User: The target is the flagellar protein FliT from Pseudomonadota: MEQWTQDEAIAFECARECITDLMGIQSGLLCEEENKPNPDQASIDKYKAELSRLVRERTALTVTNQTEIARVRSEYGAMVRAWRASHKAMVQ

The starting binder is a nanobody: ELQLVESGGGLVQAGGSLTVSCAASGFRFRVYLMGWSRQAPGKERELVAYINPFGITKYEDTVKGRFTISRDNAKNTLYLQMNSLKPEDTAMYYCARSLGEGLEWEYWGQGTQVTVSG

In silico complex, binder last:
Amino acid sequence: MEQWTQDEAIAFECARECITDLMGIQSGLLCEEENKPNPDQASIDKYKAELSRLVRERTALTVTNQTEIARVRSEYGAMVRAWRASHKAMVQ
Amino acid sequence: ELQLVESGGGLVQAGGSLTVSCAASGFRFRVYLMGWSRQAPGKERELVAYINPFGITKYEDTVKGRFTISRDNAKNTLYLQMNSLKPEDTAMYYCARSLGEGLEWEYWGQGTQVTVSG
């Protein structure tokens, strides 16, 4: 029987927040594409599919799967940071 | 174990086209901001283009409209399609990986030489 700590619960919530941040990015990309004069349907389908996948992944994440939590934090955190870096450079 | 292996360079006539590739291994390619830089003899290396994990791109002004950066996350490969090549595009082209928190770049490969004659 495994027990989890406050640190493990915090890691779990951080992983969920990373997924939520990616969902925000994908939703923004979807909205931007849908508002173009000639939207690319393949891109729209891709963004919608990714949003659905992220919702399922966030729902499936459990505090007991600390290996998956660590992967999500590392990979999705890096993706969020990469988006912010490139978004900041483009605005500046 | 981290590797970036550039390939596809060569000799091409002015006005021609060439695609260079960068095969990545030893890290999670898909989550990094990736780019291409080039260095001509006697000059400093300069960033040419970059692409984030979401496919958003940026180009140096002198290559806009002629060069296209892309990535294939399933193949861990970065591409630079170069059209309307000019002699001043002659350089060693390097694949670059971001340092994660800014537009600072790491170079791990030997580069691939692009030479534009004419």
């Amino acid at each position: 029987m495994e027990q989890w700590t406050q640190d493990e619960a915090i890691a779990f919530e951080c992983a969920r927040e990373c997924i939520t941040d990616l969902m925000g990015i994908q939703s923004g990309l979807l909205c931007e594409e849908e508002n173009k004069p000639n939207p690319d349907q393949a891109s729209i389908d891709k963004y919608k599919a990714e949003l659905s996948r992220l919702v399922r992944e966030r729902t499936a994440l459990t505090v007991t799967n600390q290996t998956e939590i660590a992967r999500v934090r590392s990979e999705y955190g890096a993706m969020v940071r990469a988006w912010r870096a490139s978004h900041k450079a483009m605005v500046q | 174990e981290l590797q970036l292996v550039e390939s596809g360079g060569g000799l091409v006539q002015a006005g021609g086209s060439l695609t260079v590739s960068c095969a990545a291994s030893g890290f999670r390619f898909r989550v990094y901001l990736m780019g291409w830089s080039r260095q001509a003899p006697g000059k400093e290396r300069e960033l040419v283009a970059y692409i984030n994990p979401f496919g958003i791109t940026k180009y140096e002004d002198t290559v806009k409209g002629r060069f296209t950066i892309s990535r294939d996350n399933a193949k861990n490969t970065l591409y630079l399609q170069m059209n309307s090549l000019k002699p001043e595009d002659t350089a060693m082209y390097y694949c670059a990986r971001s340092l994660g928190e800014g537009l600072e770049w790491e170079y791990w490969g030997q580069g691939t030489q692009v030479t534009v004659s004419g």

Where does it sit?

Advisor: Mainly along the target's C-terminal helix. In the binder's CDR1, R28 forms a salt bridge with target E75. In CDR2, N52 hydrogen-bonds to target S86, and F54 lies against a hydrophobic patch. CDR3 reaches target R81 and A89. Numbering is sequential along each chain, not an antibody scheme. All structures and binding changes here are computed, not measured in a lab.

User: What happens with N to D at position 52 in CDR2, plus E to Y at position 101 in CDR3?

Advisor: Predicted binding is weaker, so the start remains the parent, the best design so far. There, N52 bonds to target S86 and E101 rests against target R81. The variant cannot be placed reliably, and neither change can be blamed alone.

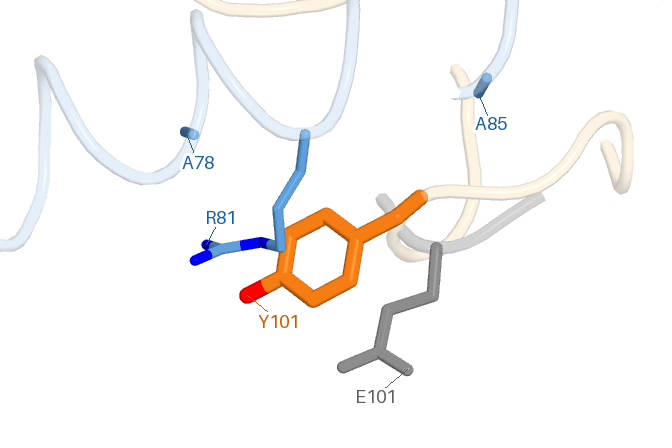
E to Y at position 101, overlaid on the parent's pose, with the old side chain gray, the new one orange and target A78, R81 and A85 blue. Each close-up shows one of several predicted models, with close polar atoms joined by dashes; the text follows the consensus of the predictions, so the two can differ.

User: And E to W at position 101 alone?

Advisor: Predicted affinity is far lower, and the parent stays. The variant's pose is uncertain, but a bulky, neutral ring plausibly suits the positive target R81 less than glutamate does.

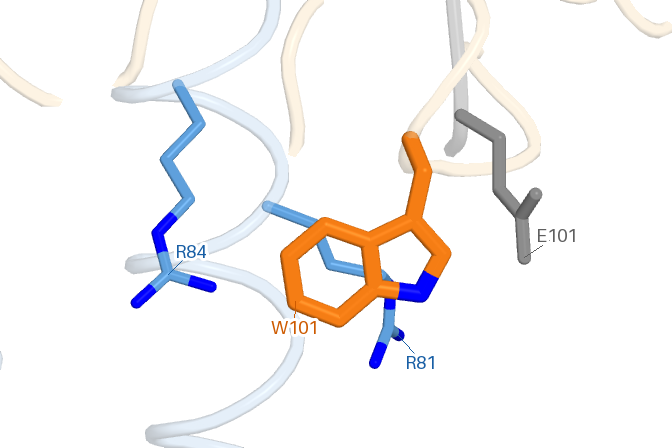
E to W at position 101, with target R81 and R84.

User: What about Y to L at position 50, in CDR2?

Advisor: This is predicted to improve binding greatly, and it becomes the parent. Tyrosine lies against target S86, whereas leucine meets target V91. Binder L33 also gains contact with target A85, and binder K58 hydrogen-bonds to the backbone of target S86. The smaller side chain may let its neighbours settle closer to the helix.

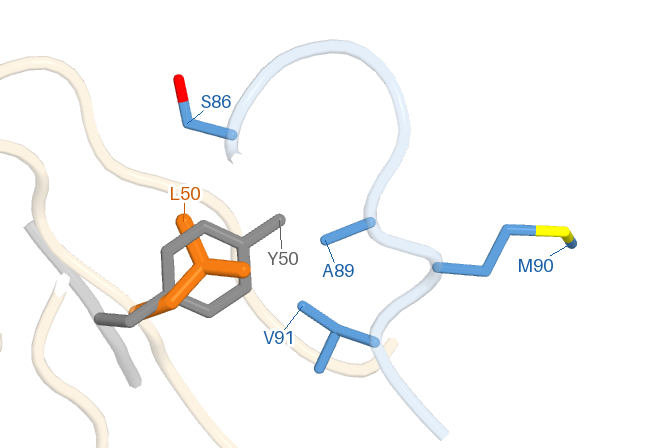
Y to L at position 50, with target S86, A89, M90 and V91.

User: How do N to Y at position 52 and I to R at position 56 fare in CDR2?

Advisor: Predicted binding is much weaker, so both are dropped. In the parent, N52 bonds to target S86 and I56 touches target L29. No dependable pose emerges for the variant. Either crowding at 52 or a charge beside that leucine could be responsible.

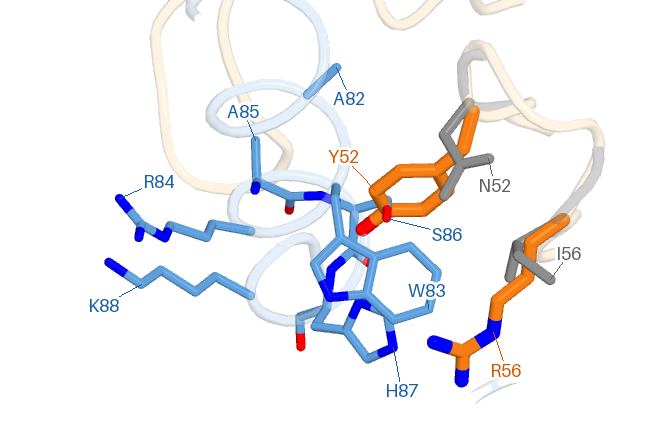
N to Y at position 52 and I to R at position 56, overlaid on the parent's pose, with target A82 through K88.

User: And N to S at position 52 by itself?

Advisor: It is predicted to impair binding severely, and the parent stands. Serine can hydrogen-bond too, but may be too short to reproduce asparagine's bond to target S86, though its placement is unresolved. With aspartate and tyrosine also appearing in losing rounds, the site seems to favor asparagine's neutral amide.

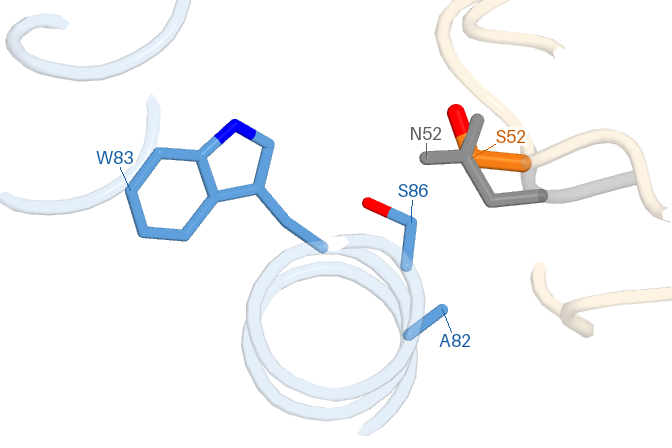
N to S at position 52, with target A82, W83 and S86.

User: What about F to L at position 54 in CDR2, with G to A at position 100 in CDR3?

Advisor: Predicted affinity is much lower, and neither is kept. The parent's F54 nestles among target L22, I25, L29, M79 and W83, while G100 only grazes target R81 and A85. The variant has no trustworthy pose, and this round cannot separate losing the ring from adding a methyl group.

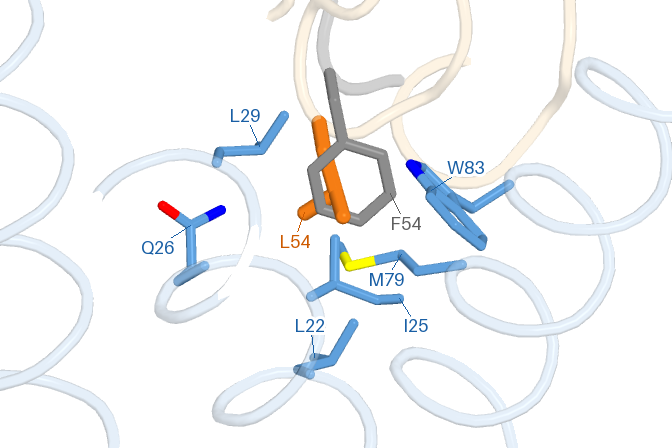
F to L at position 54, with target L22, I25, L29, M79 and W83.

User: What comes of P to W at position 53 and K to N at position 58, both in CDR2?

Advisor: The pair gives far weaker predicted binding and is discarded. Binder P53 fits against target M79 and A82, and K58 hydrogen-bonds to the target backbone at S86, H87 and A89. Tryptophan may be too large or asparagine too short, but the new contacts are unknown.

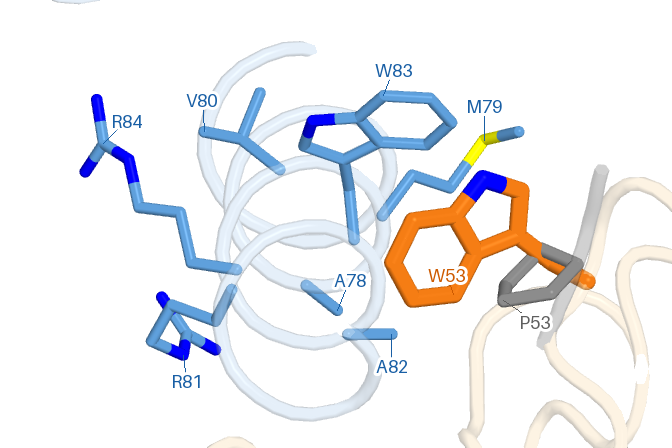
P to W at position 53, overlaid on the parent's pose, with target A78 through R84.

User: And L to D at position 99, in CDR3?

Advisor: Predicted binding is stronger, making this the new parent. Leucine has no consistent target contact, whereas D99 forms a backbone-mediated hydrogen bond with target R81. A negative charge may also suit this arginine-bearing stretch of helix.

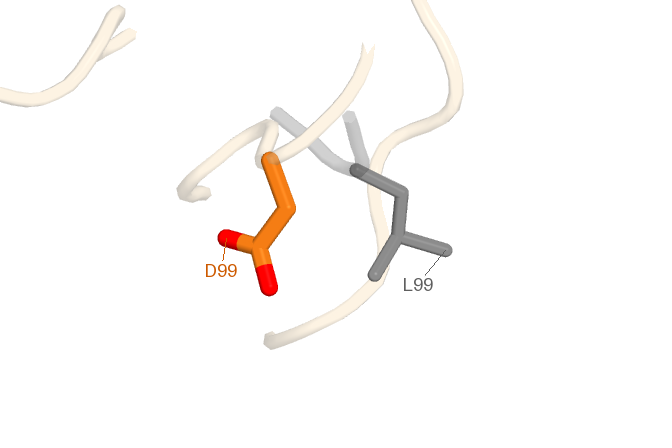
L to D at position 99, with no target residue near enough to draw.

User: What does G to D at position 100 do next door?

Advisor: It lowers predicted affinity sharply, so glycine stays. Where glycine only brushes target R81 and A85, D100 gains a backbone-mediated hydrogen bond with R81, and binder E101 forms a salt bridge with that arginine. However, binder L103 loses target A89. The loop may need glycine's flexibility or small size to seat properly.

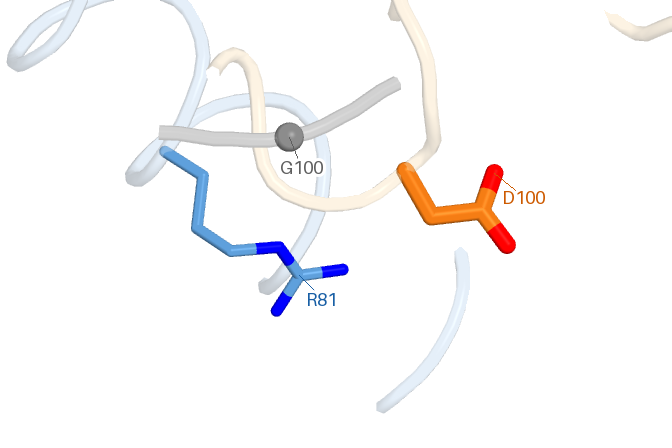
G to D at position 100, with the parent overlaid on the new pose beside target R81.

User: How about V to P at position 31 in CDR1, with G to E at position 102 in CDR3?

Advisor: Together they are predicted to improve binding, and both carry forward. P31 keeps valine's contacts with target E75 and A78, but not M79. Unlike the unengaged glycine, E102 reaches target K88 and forms a salt bridge. Binder E101 adds backbone-mediated hydrogen bonds with target A85 and K88. A stiffer CDR1 or a better seated CDR3 could explain the gain, but neither change is isolated.

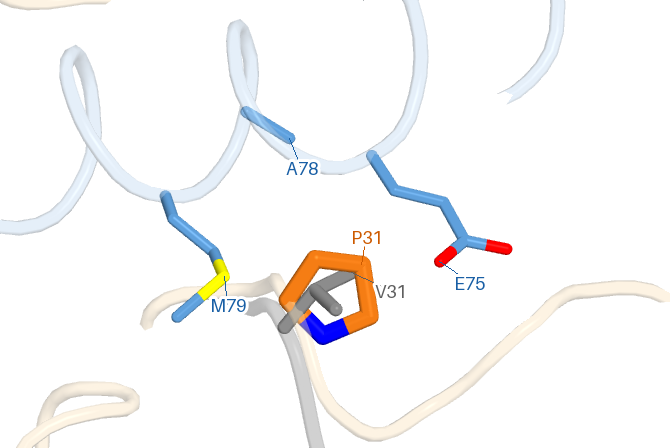
V to P at position 31, with target E75, A78 and M79.

User: And Y to V at position 32, in CDR1?

Advisor: Predicted binding is about the same, so the parent is retained. Valine gives up tyrosine's contact with target A78, and binder D99, E101 and E102 each lose an interaction. Meanwhile binder I56 picks up target L29 and binder L103 picks up target K88, which may compensate.

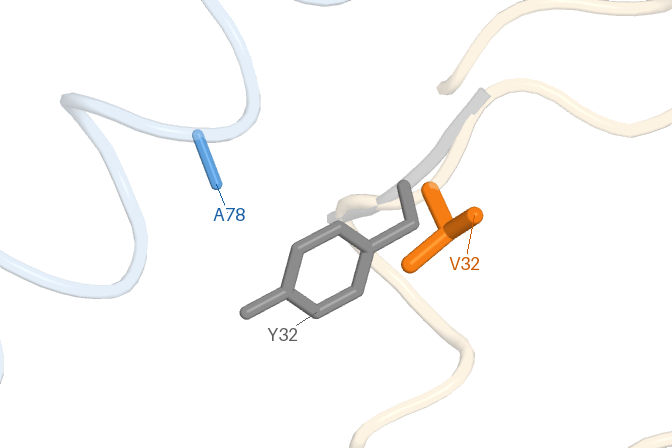
Y to V at position 32, with target A78.

User: What about R to F at position 30, in the same loop?

Advisor: Predicted affinity is essentially unchanged, and the change is not kept. Either side chain leans on target M79, suggesting that arginine's hydrocarbon stem serves as well as a ring. Binder R28 loses its salt bridge with target E75 at no evident net cost.

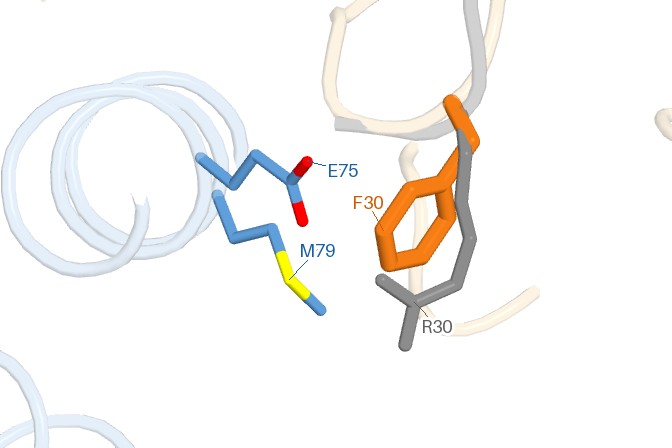
R to F at position 30, with target E75 and M79.

User: How does G to E at position 100 fare?

Advisor: It is predicted to impair binding greatly, leaving the parent in place. Glutamate makes a salt bridge with target R81, which glycine hardly reaches. But binder Y32 loses target A78, and binder K58 and D99 lose their hydrogen bonds with target S86 and R81, respectively. As with aspartate, a local gain seems to disturb the wider fit.

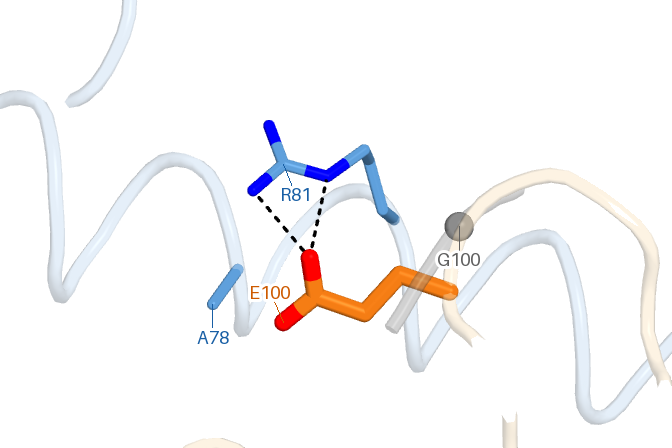
G to E at position 100, with target A78 and R81.

User: And L to Y at position 50, restoring the starting residue?

Advisor: Predicted binding is weaker, so leucine remains. It only skims target S86 and A89, while tyrosine presses on S86 and hydrogen-bonds to its backbone. Yet the binder's L33 and K58 contacts that arrived with leucine disappear, as does the bond from E101 to target K88. This supports the idea that the ring obstructs its neighbours.

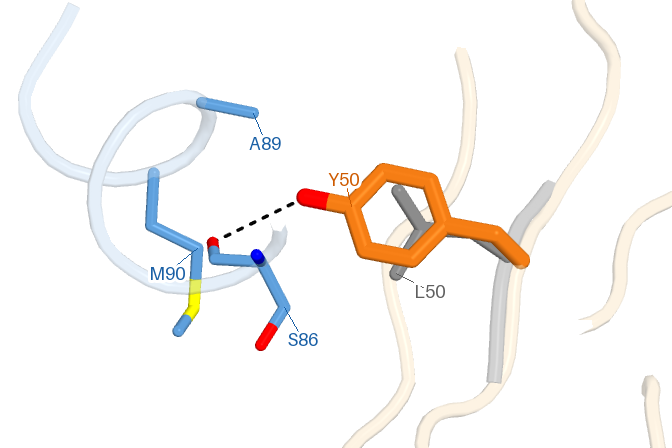
L to Y at position 50, with target S86, A89 and M90.

User: What does F to L at position 54 do alone?

Advisor: Predicted affinity is far lower, and phenylalanine stays. Leucine retains target W83 but loses L22, I25, L29 and M79, and binder E101 loses its bond with target K88. Being hydrophobic is apparently not enough, since spanning this patch seems to take the larger, flat ring.

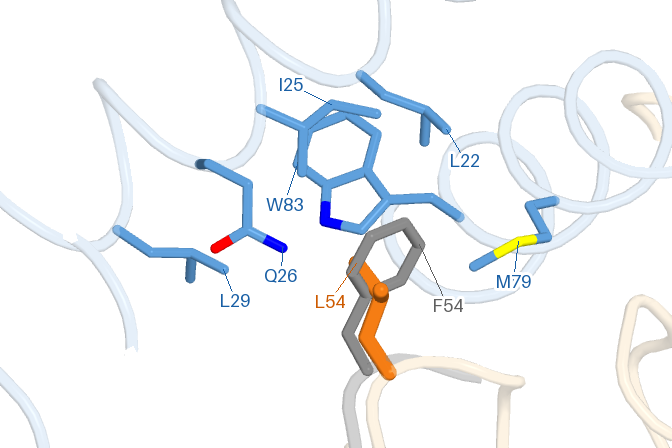
F to L at position 54, with target L22, I25, L29, M79 and W83.

User: What about E to W at position 102, in CDR3?

Advisor: Predicted binding holds roughly level, and the parent keeps glutamate. Tryptophan still lies against target K88, without the salt bridge. Either that charge pair contributes little, or a ring along the lysine makes up for it.

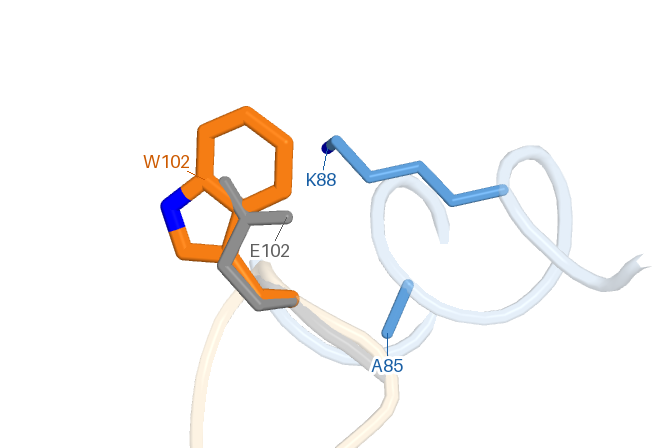
E to W at position 102, with target A85 and K88.

User: And L to G at position 103, beside it?

Advisor: This is predicted to impair binding and is not adopted. Leucine covers target A89, while glycine makes no lasting contact. Binder P31 also loses target A78, and binder E101 loses its packing and salt bridge with target R84. Leucine may therefore help hold the loop in position.

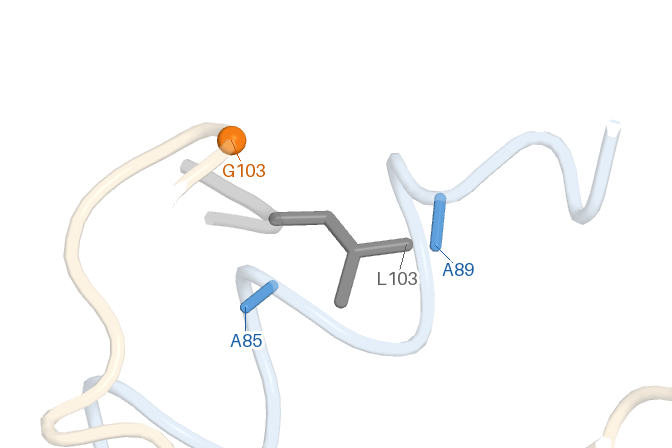
L to G at position 103, with target A85 and A89.

User: Which design is best overall, and what does this target want?

Advisor: The best combines V to P at position 31, Y to L at position 50, L to D at position 99 and G to E at position 102. Its interface is confidently modelled, and predicted binding is far stronger than at the start.

Its sequence is: ELQLVESGGGLVQAGGSLTVSCAASGFRFRPYLMGWSRQAPGKERELVALINPFGITKYEDTVKGRFTISRDNAKNTLYLQMNSLKPEDTAMYYCARSDGEELEWEYWGQGTQVTVSG

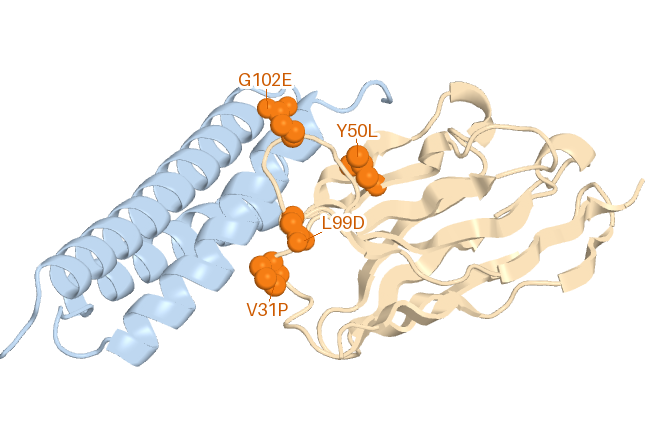
The whole complex, with the target pale blue, the binder pale orange and side chains that differ from the start as orange spheres.

The predictions favor a CDR2 with an aromatic F54 spanning target L22, I25, L29, M79 and W83, and the amide of N52 bonding to target S86. Leucine is preferred to tyrosine at binder position 50, probably because it lets L33 and K58 reach the target.

In CDR3 they favor aspartate at 99, glycine at 100, an acidic E101 beside target R81 and R84, and a hydrophobic L103 against target A89. Binder positions 30, 32 and 102 each tolerate the alternative tried on this design.

The changes to avoid are shrinking F54 or L103, replacing N52, putting a bulky ring at 101 and adding an acidic side chain at 100. In these predictions, a new hydrogen bond or salt bridge can be a poor trade when the surrounding contacts give way.